# Reading the interface of a minibinder, mutation by mutation

The starting design is an 86-residue minibinder that rests its second and third helices against 2-C-methyl-D-erythritol 4-phosphate cytidylyltransferase from Caldicellulosiruptor.

Target sequence: MKTCAILCAAGKGTRFGGNTPKQFLFLKNKMIIEYSLEVFEKSHFIDGIVLLVPQGFEDIARYLKDKFSKVIFWDYGGNERADTVKRGLEILKGECDIVAIHDSARPFITLELLEKLIADVETHFAVAPGILANDTVKFVVDGHIQNTLPRSNICLIQTPQVFKFDLIYRGYEMFKNELFTDDLQYVERLGIKPKIIENSRINFKITTKEDLLIAEAIVEKGYW

Starting design: SDPDEDTPENRRKRRRAKRLLREIRKFLRRAKRSGRPTPMAQYIEDAADRWEDLIDGGQIKIAEGFYELLKYFLERQIKALDDADN

In silico complex, binder last:
Amino acid sequence: MKTCAILCAAGKGTRFGGNTPKQFLFLKNKMIIEYSLEVFEKSHFIDGIVLLVPQGFEDIARYLKDKFSKVIFWDYGGNERADTVKRGLEILKGECDIVAIHDSARPFITLELLEKLIADVETHFAVAPGILANDTVKFVVDGHIQNTLPRSNICLIQTPQVFKFDLIYRGYEMFKNELFTDDLQYVERLGIKPKIIENSRINFKITTKEDLLIAEAIVEKGYW
Amino acid sequence: SDPDEDTPENRRKRRRAKRLLREIRKFLRRAKRSGRPTPMAQYIEDAADRWEDLIDGGQIKIAEGFYELLKYFLERQIKALDDADN
Repeated sequence: MKTCAILCAAGKGTRFGGNTPKQFLFLKNKMIIEYSLEVFEKSHFIDGIVLLVPQGFEDIARYLKDKFSKVIFWDYGGNERADTVKRGLEILKGECDIVAIHDSARPFITLELLEKLIADVETHFAVAPGILANDTVKFVVDGHIQNTLPRSNICLIQTPQVFKFDLIYRGYEMFKNELFTDDLQYVERLGIKPKIIENSRINFKITTKEDLLIAEAIVEKGYW
Repeated sequence: SDPDEDTPENRRKRRRAKRLLREIRKFLRRAKRSGRPTPMAQYIEDAADRWEDLIDGGQIKIAEGFYELLKYFLERQIKALDDADN
């Protein structure tokens, strides 16, 4: 059984006020993307990694491929996240039985999490980490609260999202005209109910300058 | 965070970093003269700015991670610019 990863690093988001895609910003002594790459590289369950990068960052892609022996291929991503994942799936078609799809802006995954996701996918076909809502959740329209949602049934989803390859490939083929925000949605539309593994908020997506400050503190303490 | 200790090793690392920073700034001026800055040239500039702040603030251990990466990118970008000029 072969397990591969698609590392989504093609976002051009520069909302940090700089010109650098956030996944390539230094977090302490190395790039944000290197933190999760180290976990995939160390895992005995990962046989290969496909890296998708933005146009113009070929030197970074080559550097990462040289540094991480399990990075077997890199290519450019697409205009949307879904286009990037589609390219990764096409590269891996016929090459693996299980695929983990990960957002490069989430540096603080663990080997324990990855192992559990891969173990559970054999039974559940689609598995992802999530955080149960711990604040009261409101439905809001045009700046006005409409109602309170039952937070015990609400989960904030993370990556890596792990799938039987044929399932996620079929989801992307059948719903190729959709631009869903995560990969689970493609298999939900096939009628699959993906499994959630409760995980730590430490596995947040670095999105803002405040997130970067938090991430620096986490690295300083070794707290993941 | 507090500045790292002023040791002979940390002083050597600081001097080495300052030398590479001068080479990066030279490259960046050349890249600007030859056309629009490329995404990698802009990346190197942004990273070098942060690296310089770390060095000036005494964060030598963290700053050391920048050296090998920026040297790698700089060497490739200089070669690309040399190839384009010829």

On binder helix 2, P39, M40 and Y43 cover a patch that includes target F24, F57 and I60. On helix 3, F66, L69, Y72 and F73 lie around target F26 and Y63, while I62 and R76 reach target K28 and D59, respectively. All structures and binding outcomes here are computed, not measured.

Each step is compared with the working design, the best one so far.

## Step 1: P39W/Y72F

What is the expected binding outcome of P39W/Y72F?

Prediction: Probably greatly diminished binding.

Binder P39 sits against target G56 and F57, and binder Y72 against target Y63. The variant cannot be placed reliably. Tryptophan may crowd the target loop, but its effect cannot be separated from losing the tyrosine hydroxyl.

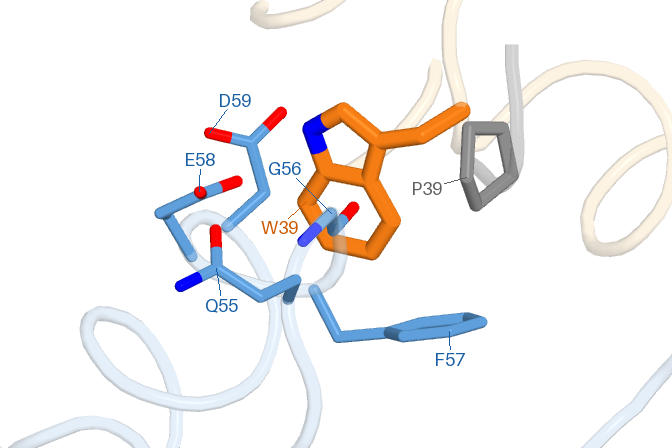
P39W overlaid on the earlier pose near target G56 and F57, with the old side chain gray, the new one orange and target residues blue. Only one of the repeated predictions is pictured each time, with dashes for its possible hydrogen bonds; the text follows the consensus of the predictions, so the two can differ.

## Step 2: F66W

If we introduce F66W, should we expect the binder to improve?

Prediction: Yes, improvement expected.

Tryptophan keeps phenylalanine's contact with target F26, reaches N29 and hydrogen-bonds to the K28 backbone. Its larger ring carries an NH donor that phenylalanine lacks, which plausibly explains the gain. F66W joins the working design.

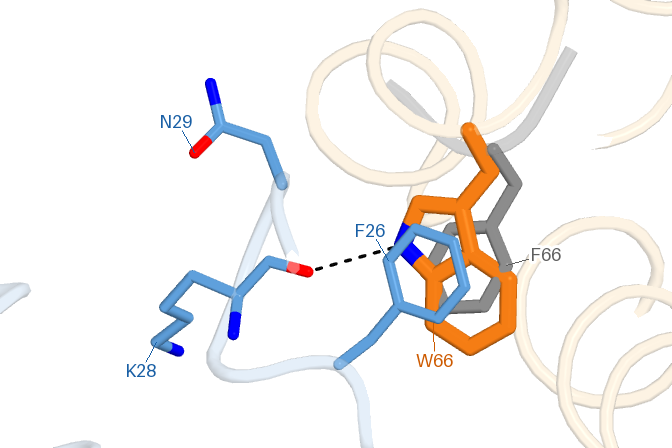
F66W beside target F26, K28 and N29.

## Step 3: M40W/R50I

Is binding to the target lower or higher after M40W/R50I?

Prediction: Much lower.

In the working design, M40 touches target F57, D59 and I60, while R50 hydrogen-bonds to the backbone of target F26. No dependable pose emerges for the variant. Tryptophan may be too bulky, and isoleucine's side chain cannot make that bond.

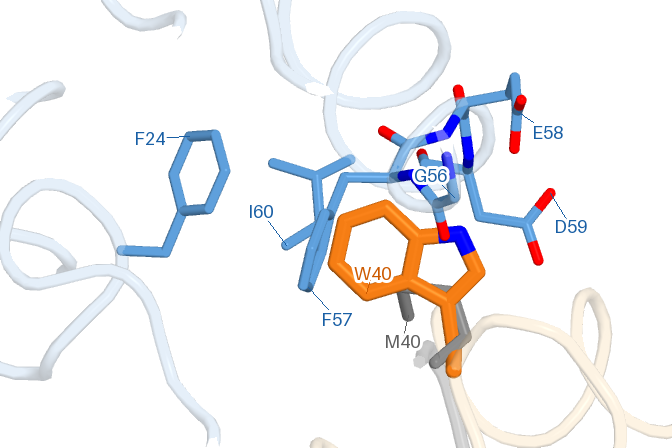
M40W overlaid on the earlier pose near target F57, D59 and I60.

## Step 4: Y43Q

Is the Y43Q variant expected to keep, gain or lose binding?

Prediction: Likely to lose binding, by a wide margin.

Binder Y43 lies against target T20, F24, F57 and I60 and hydrogen-bonds to the F24 backbone. With glutamine, the binder's placement becomes uncertain. The smaller amide probably cannot replace both the ring's packing and the hydroxyl's reach.

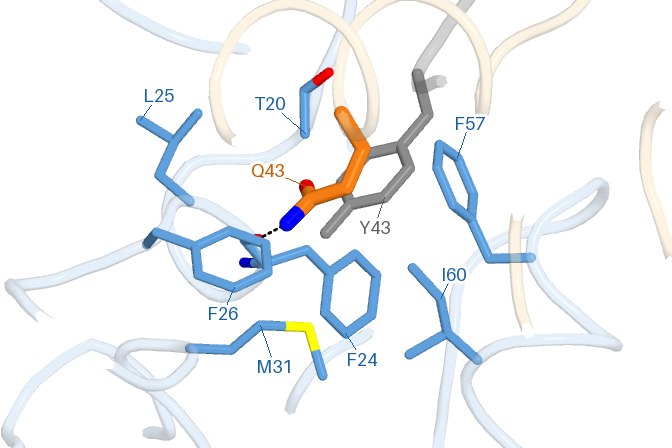
Y43Q among target T20, F24, F57 and I60.

## Step 5: I62L/R76D

What is the expected binding outcome of I62L/R76D?

Prediction: Probably much weaker binding.

Leucine keeps isoleucine's contact with target K28 and adds N29. Aspartate replaces arginine's salt bridge to target D59 with a like charge, making repulsion a likely contributor. Binder M40 also loses target F57, and binder W66 loses target N29.

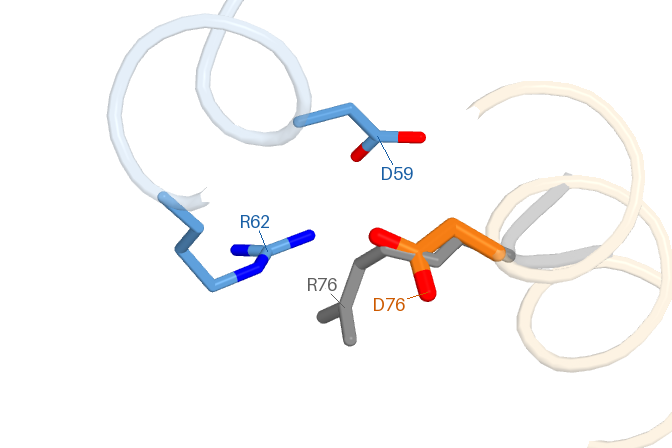
R76D near target D59 and R62.

## Step 6: M40Y

If we introduce M40Y, should we expect the binder to improve?

Prediction: No, expect a steep decline.

Flexible methionine can bend to fit against target F57, D59 and I60. The tyrosine variant has no convincing bound arrangement, suggesting that a rigid ring fits this space poorly.

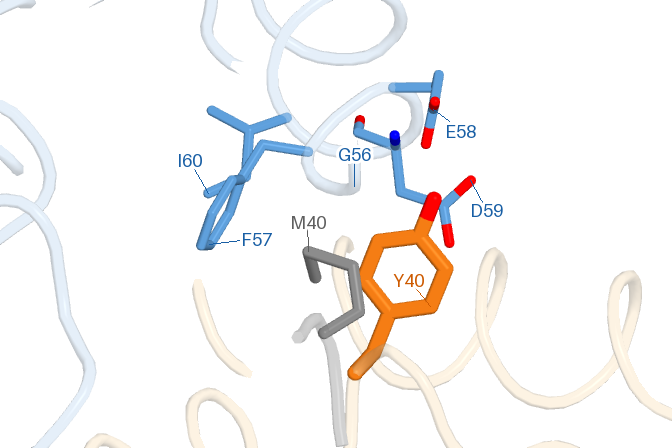
M40Y overlaid on the earlier pose near target F57, D59 and I60.

## Step 7: F73D/R76H

Is binding lower or higher after F73D/R76H?

Prediction: Far lower.

Binder F73 covers target D59, I60 and Y63, and binder R76 pairs with that same D59. The variant's pose is unresolved. Aspartate would bring negative charge to a largely nonpolar patch beside D59, while shorter, mostly neutral histidine would probably forfeit the salt bridge.

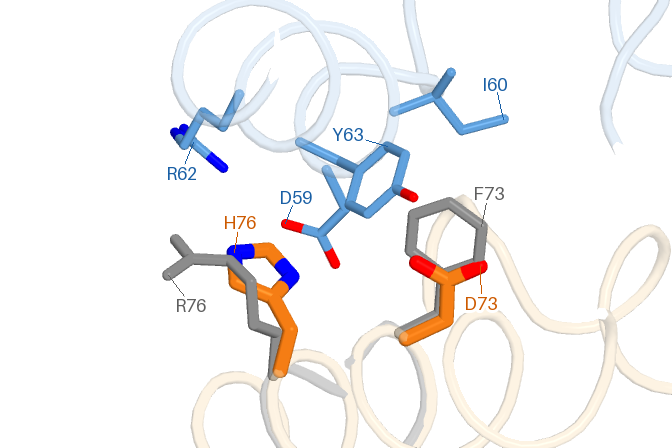
F73D/R76H overlaid on the earlier pose near target D59, I60, R62 and Y63.

## Step 8: P39K

Should the P39K variant keep, gain or lose binding?

Prediction: Likely to keep it at about the same level.

Lysine touches target G56 and F57 just as proline does. It also approaches the like-charged target K12, with no evident net cost. The working design retains proline.

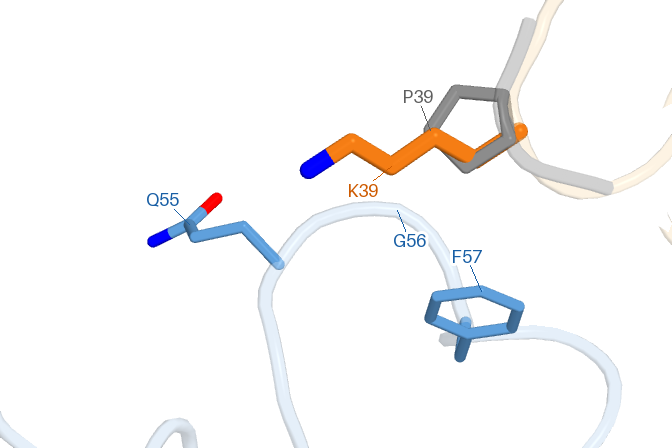
P39K beside target Q55, G56 and F57.

## Step 9: F73Y

What is the expected binding outcome of F73Y?

Prediction: Probably sharply diminished binding.

Both rings touch target D59, I60 and Y63, so the contacts do not explain the drop. One possibility is that the added hydroxyl is buried without a hydrogen-bond partner.

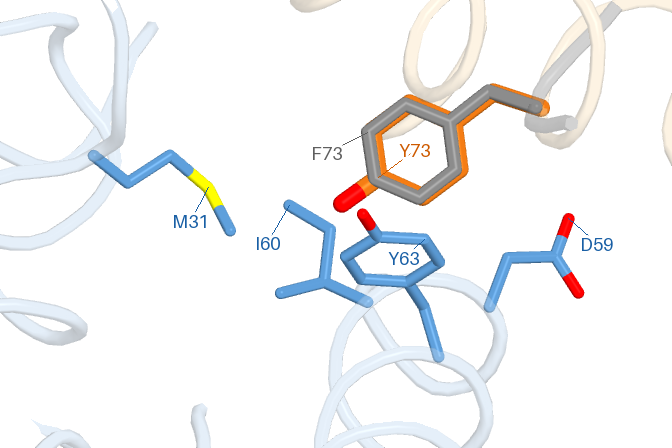
F73Y among target M31, D59, I60 and Y63.

## Step 10: I62E/F73M

If we introduce I62E/F73M, should we expect the binder to improve?

Prediction: Yes, expect better binding.

Glutamate preserves isoleucine's packing against target K28 and adds a salt bridge to it. Methionine, still nonpolar, takes over phenylalanine's contacts with target D59, I60 and Y63, although binder M40 loses target D59. The charge pair is an appealing explanation, but neither mutation is tested alone. Both enter the working design.

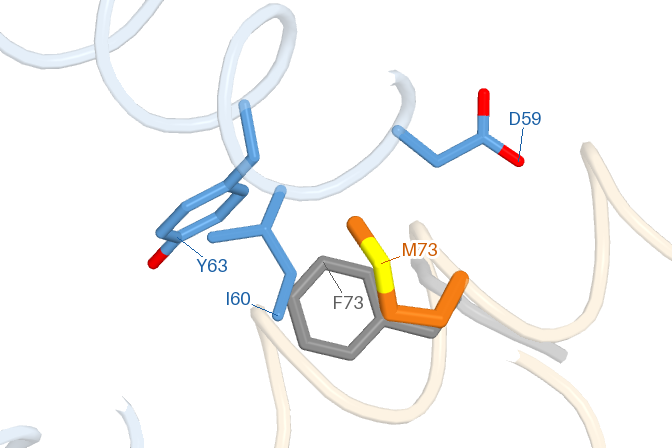
F73M beside target D59, I60 and Y63.

## Step 11: W66F/R76E

Is binding lower or higher after W66F/R76E?

Prediction: Much lower.

Phenylalanine keeps target F26 but gives up tryptophan's contact with N29 and its bond to the K28 backbone. Glutamate puts a like charge beside target D59 where arginine forms a salt bridge. Both changes plausibly hurt, even though binder M40 regains target D59.

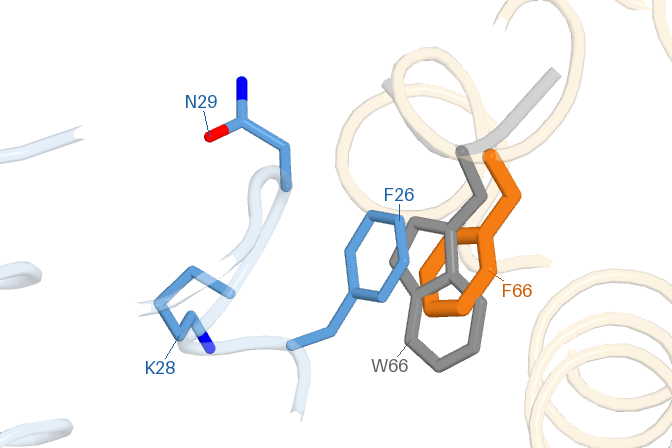
W66F beside target F26, K28 and N29.

## Step 12: W66L/Y72W

Is the W66L/Y72W variant expected to keep, gain or lose binding?

Prediction: Likely to lose a great deal.

Leucine still touches target F26 and N29 but cannot bond to the K28 backbone. Binder W72 keeps target R62 and Y63 and adds D59, yet loses tyrosine's hydrogen bond to D66. Binder M40 and A47 gain target D59 and F26, respectively. Extra packing apparently fails to repay the lost bonds.

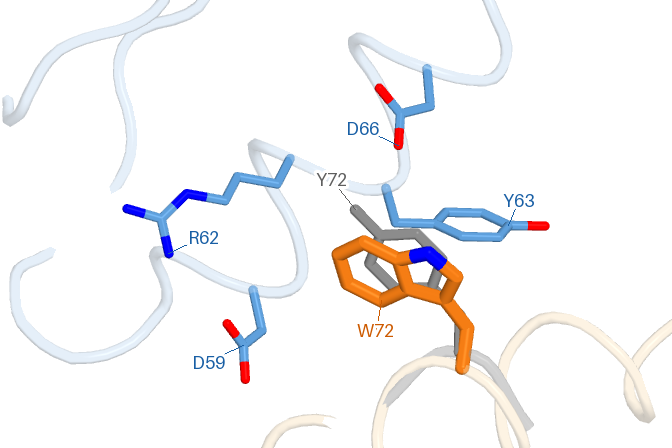
Y72W among target D59, R62, Y63 and D66.

## Step 13: M40W

What is the expected binding outcome of M40W alone?

Prediction: Probably greatly diminished binding.

Methionine here touches target F57 and I60. Tryptophan adds G56 and D59, including a hydrogen bond to the G56 backbone. However, binder Y43, W66 and M73 lose target F57, N29 and Y63, respectively. The large ring seems to gain local contacts by unsettling the wider interface.

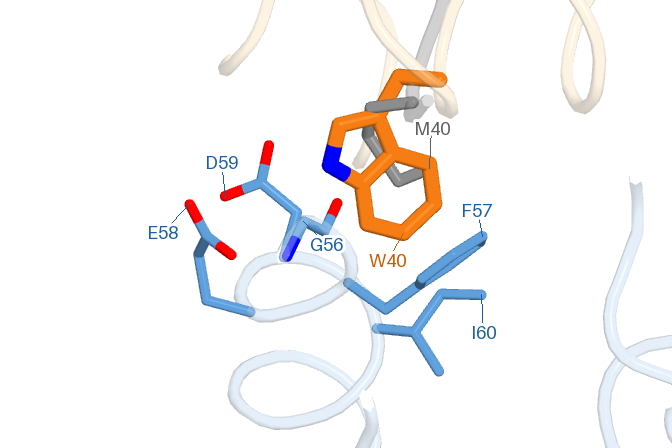
M40W among target G56, F57, D59 and I60.

## Step 14: W66F/R76K

If we introduce W66F/R76K, should we expect the binder to improve?

Prediction: No, expect a decline.

Phenylalanine again loses target N29 and the K28 backbone bond. Lysine touches target D59 without arginine's salt bridge, and binder M40 loses target F57. The decline is milder than in step 11, which differs only at binder position 76, suggesting that positive charge suits this spot better than negative.

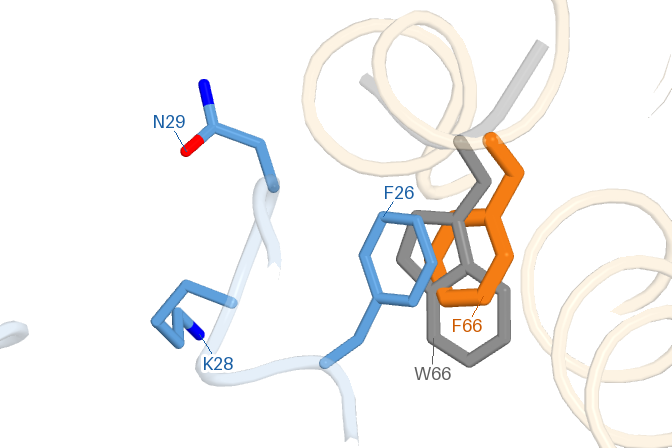
W66F near target F26, K28 and N29.

## Step 15: L69P

Is binding lower or higher after L69P?

Prediction: Higher.

Proline keeps leucine's contacts with target F26 and Y63 but releases M31. Binder M73 picks up target M31 while leaving D59 and Y63. Binder M40 and Y72 gain packing against target D59 and D66, respectively, and binder Y43 loses target F57. Proline usually strains a helix, and these contacts offer no clear explanation, though its small size may let neighbors resettle. L69P is carried forward.

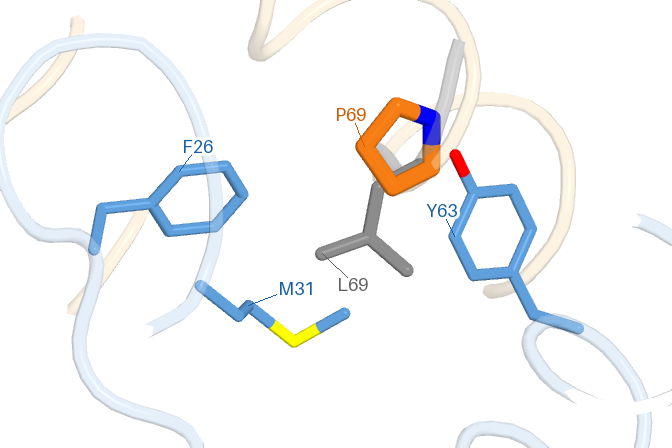
L69P beside target F26, M31 and Y63.

## What this target wants from a binder

The best design overall carries I62E/F66W/L69P/F73M and is predicted to bind far better than the start.

Final design: SDPDEDTPENRRKRRRAKRLLREIRKFLRRAKRSGRPTPMAQYIEDAADRWEDLIDGGQIKEAEGWYEPLKYMLERQIKALDDADN

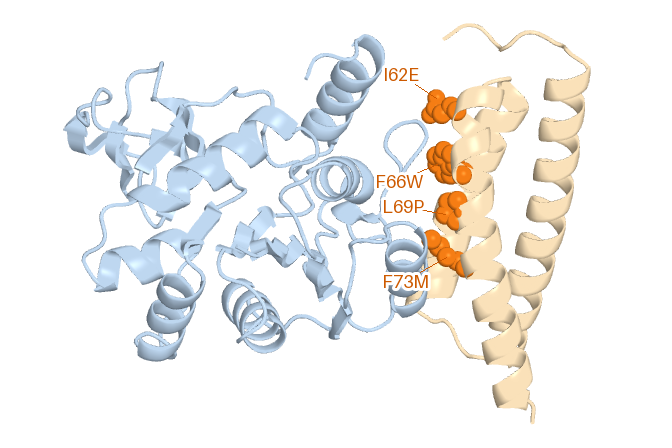
The whole final complex, with the target pale blue, the binder pale orange and side chains that differ from the start as orange spheres.

On binder helix 2, the predictions favor flexible methionine at 40, against target F57 and I60, and tyrosine at 43, which both packs and bonds to the backbone of target F24. Position 39 accepts proline or lysine.

On helix 3, they favor tryptophan at 66 for the target K28 backbone and, in this setting, compact proline at 69. Evidence from paired mutations supports glutamate at 62 beside target K28, tyrosine at 72 for target D66, nonpolar methionine at 73 and arginine at 76 opposite target D59.

The predictions argue against large rings at 40, glutamine at 43, a hydroxyl or charge at 73 and acids at 76. They also warn against adding contacts at the expense of existing hydrogen bonds or the fit of neighboring residues.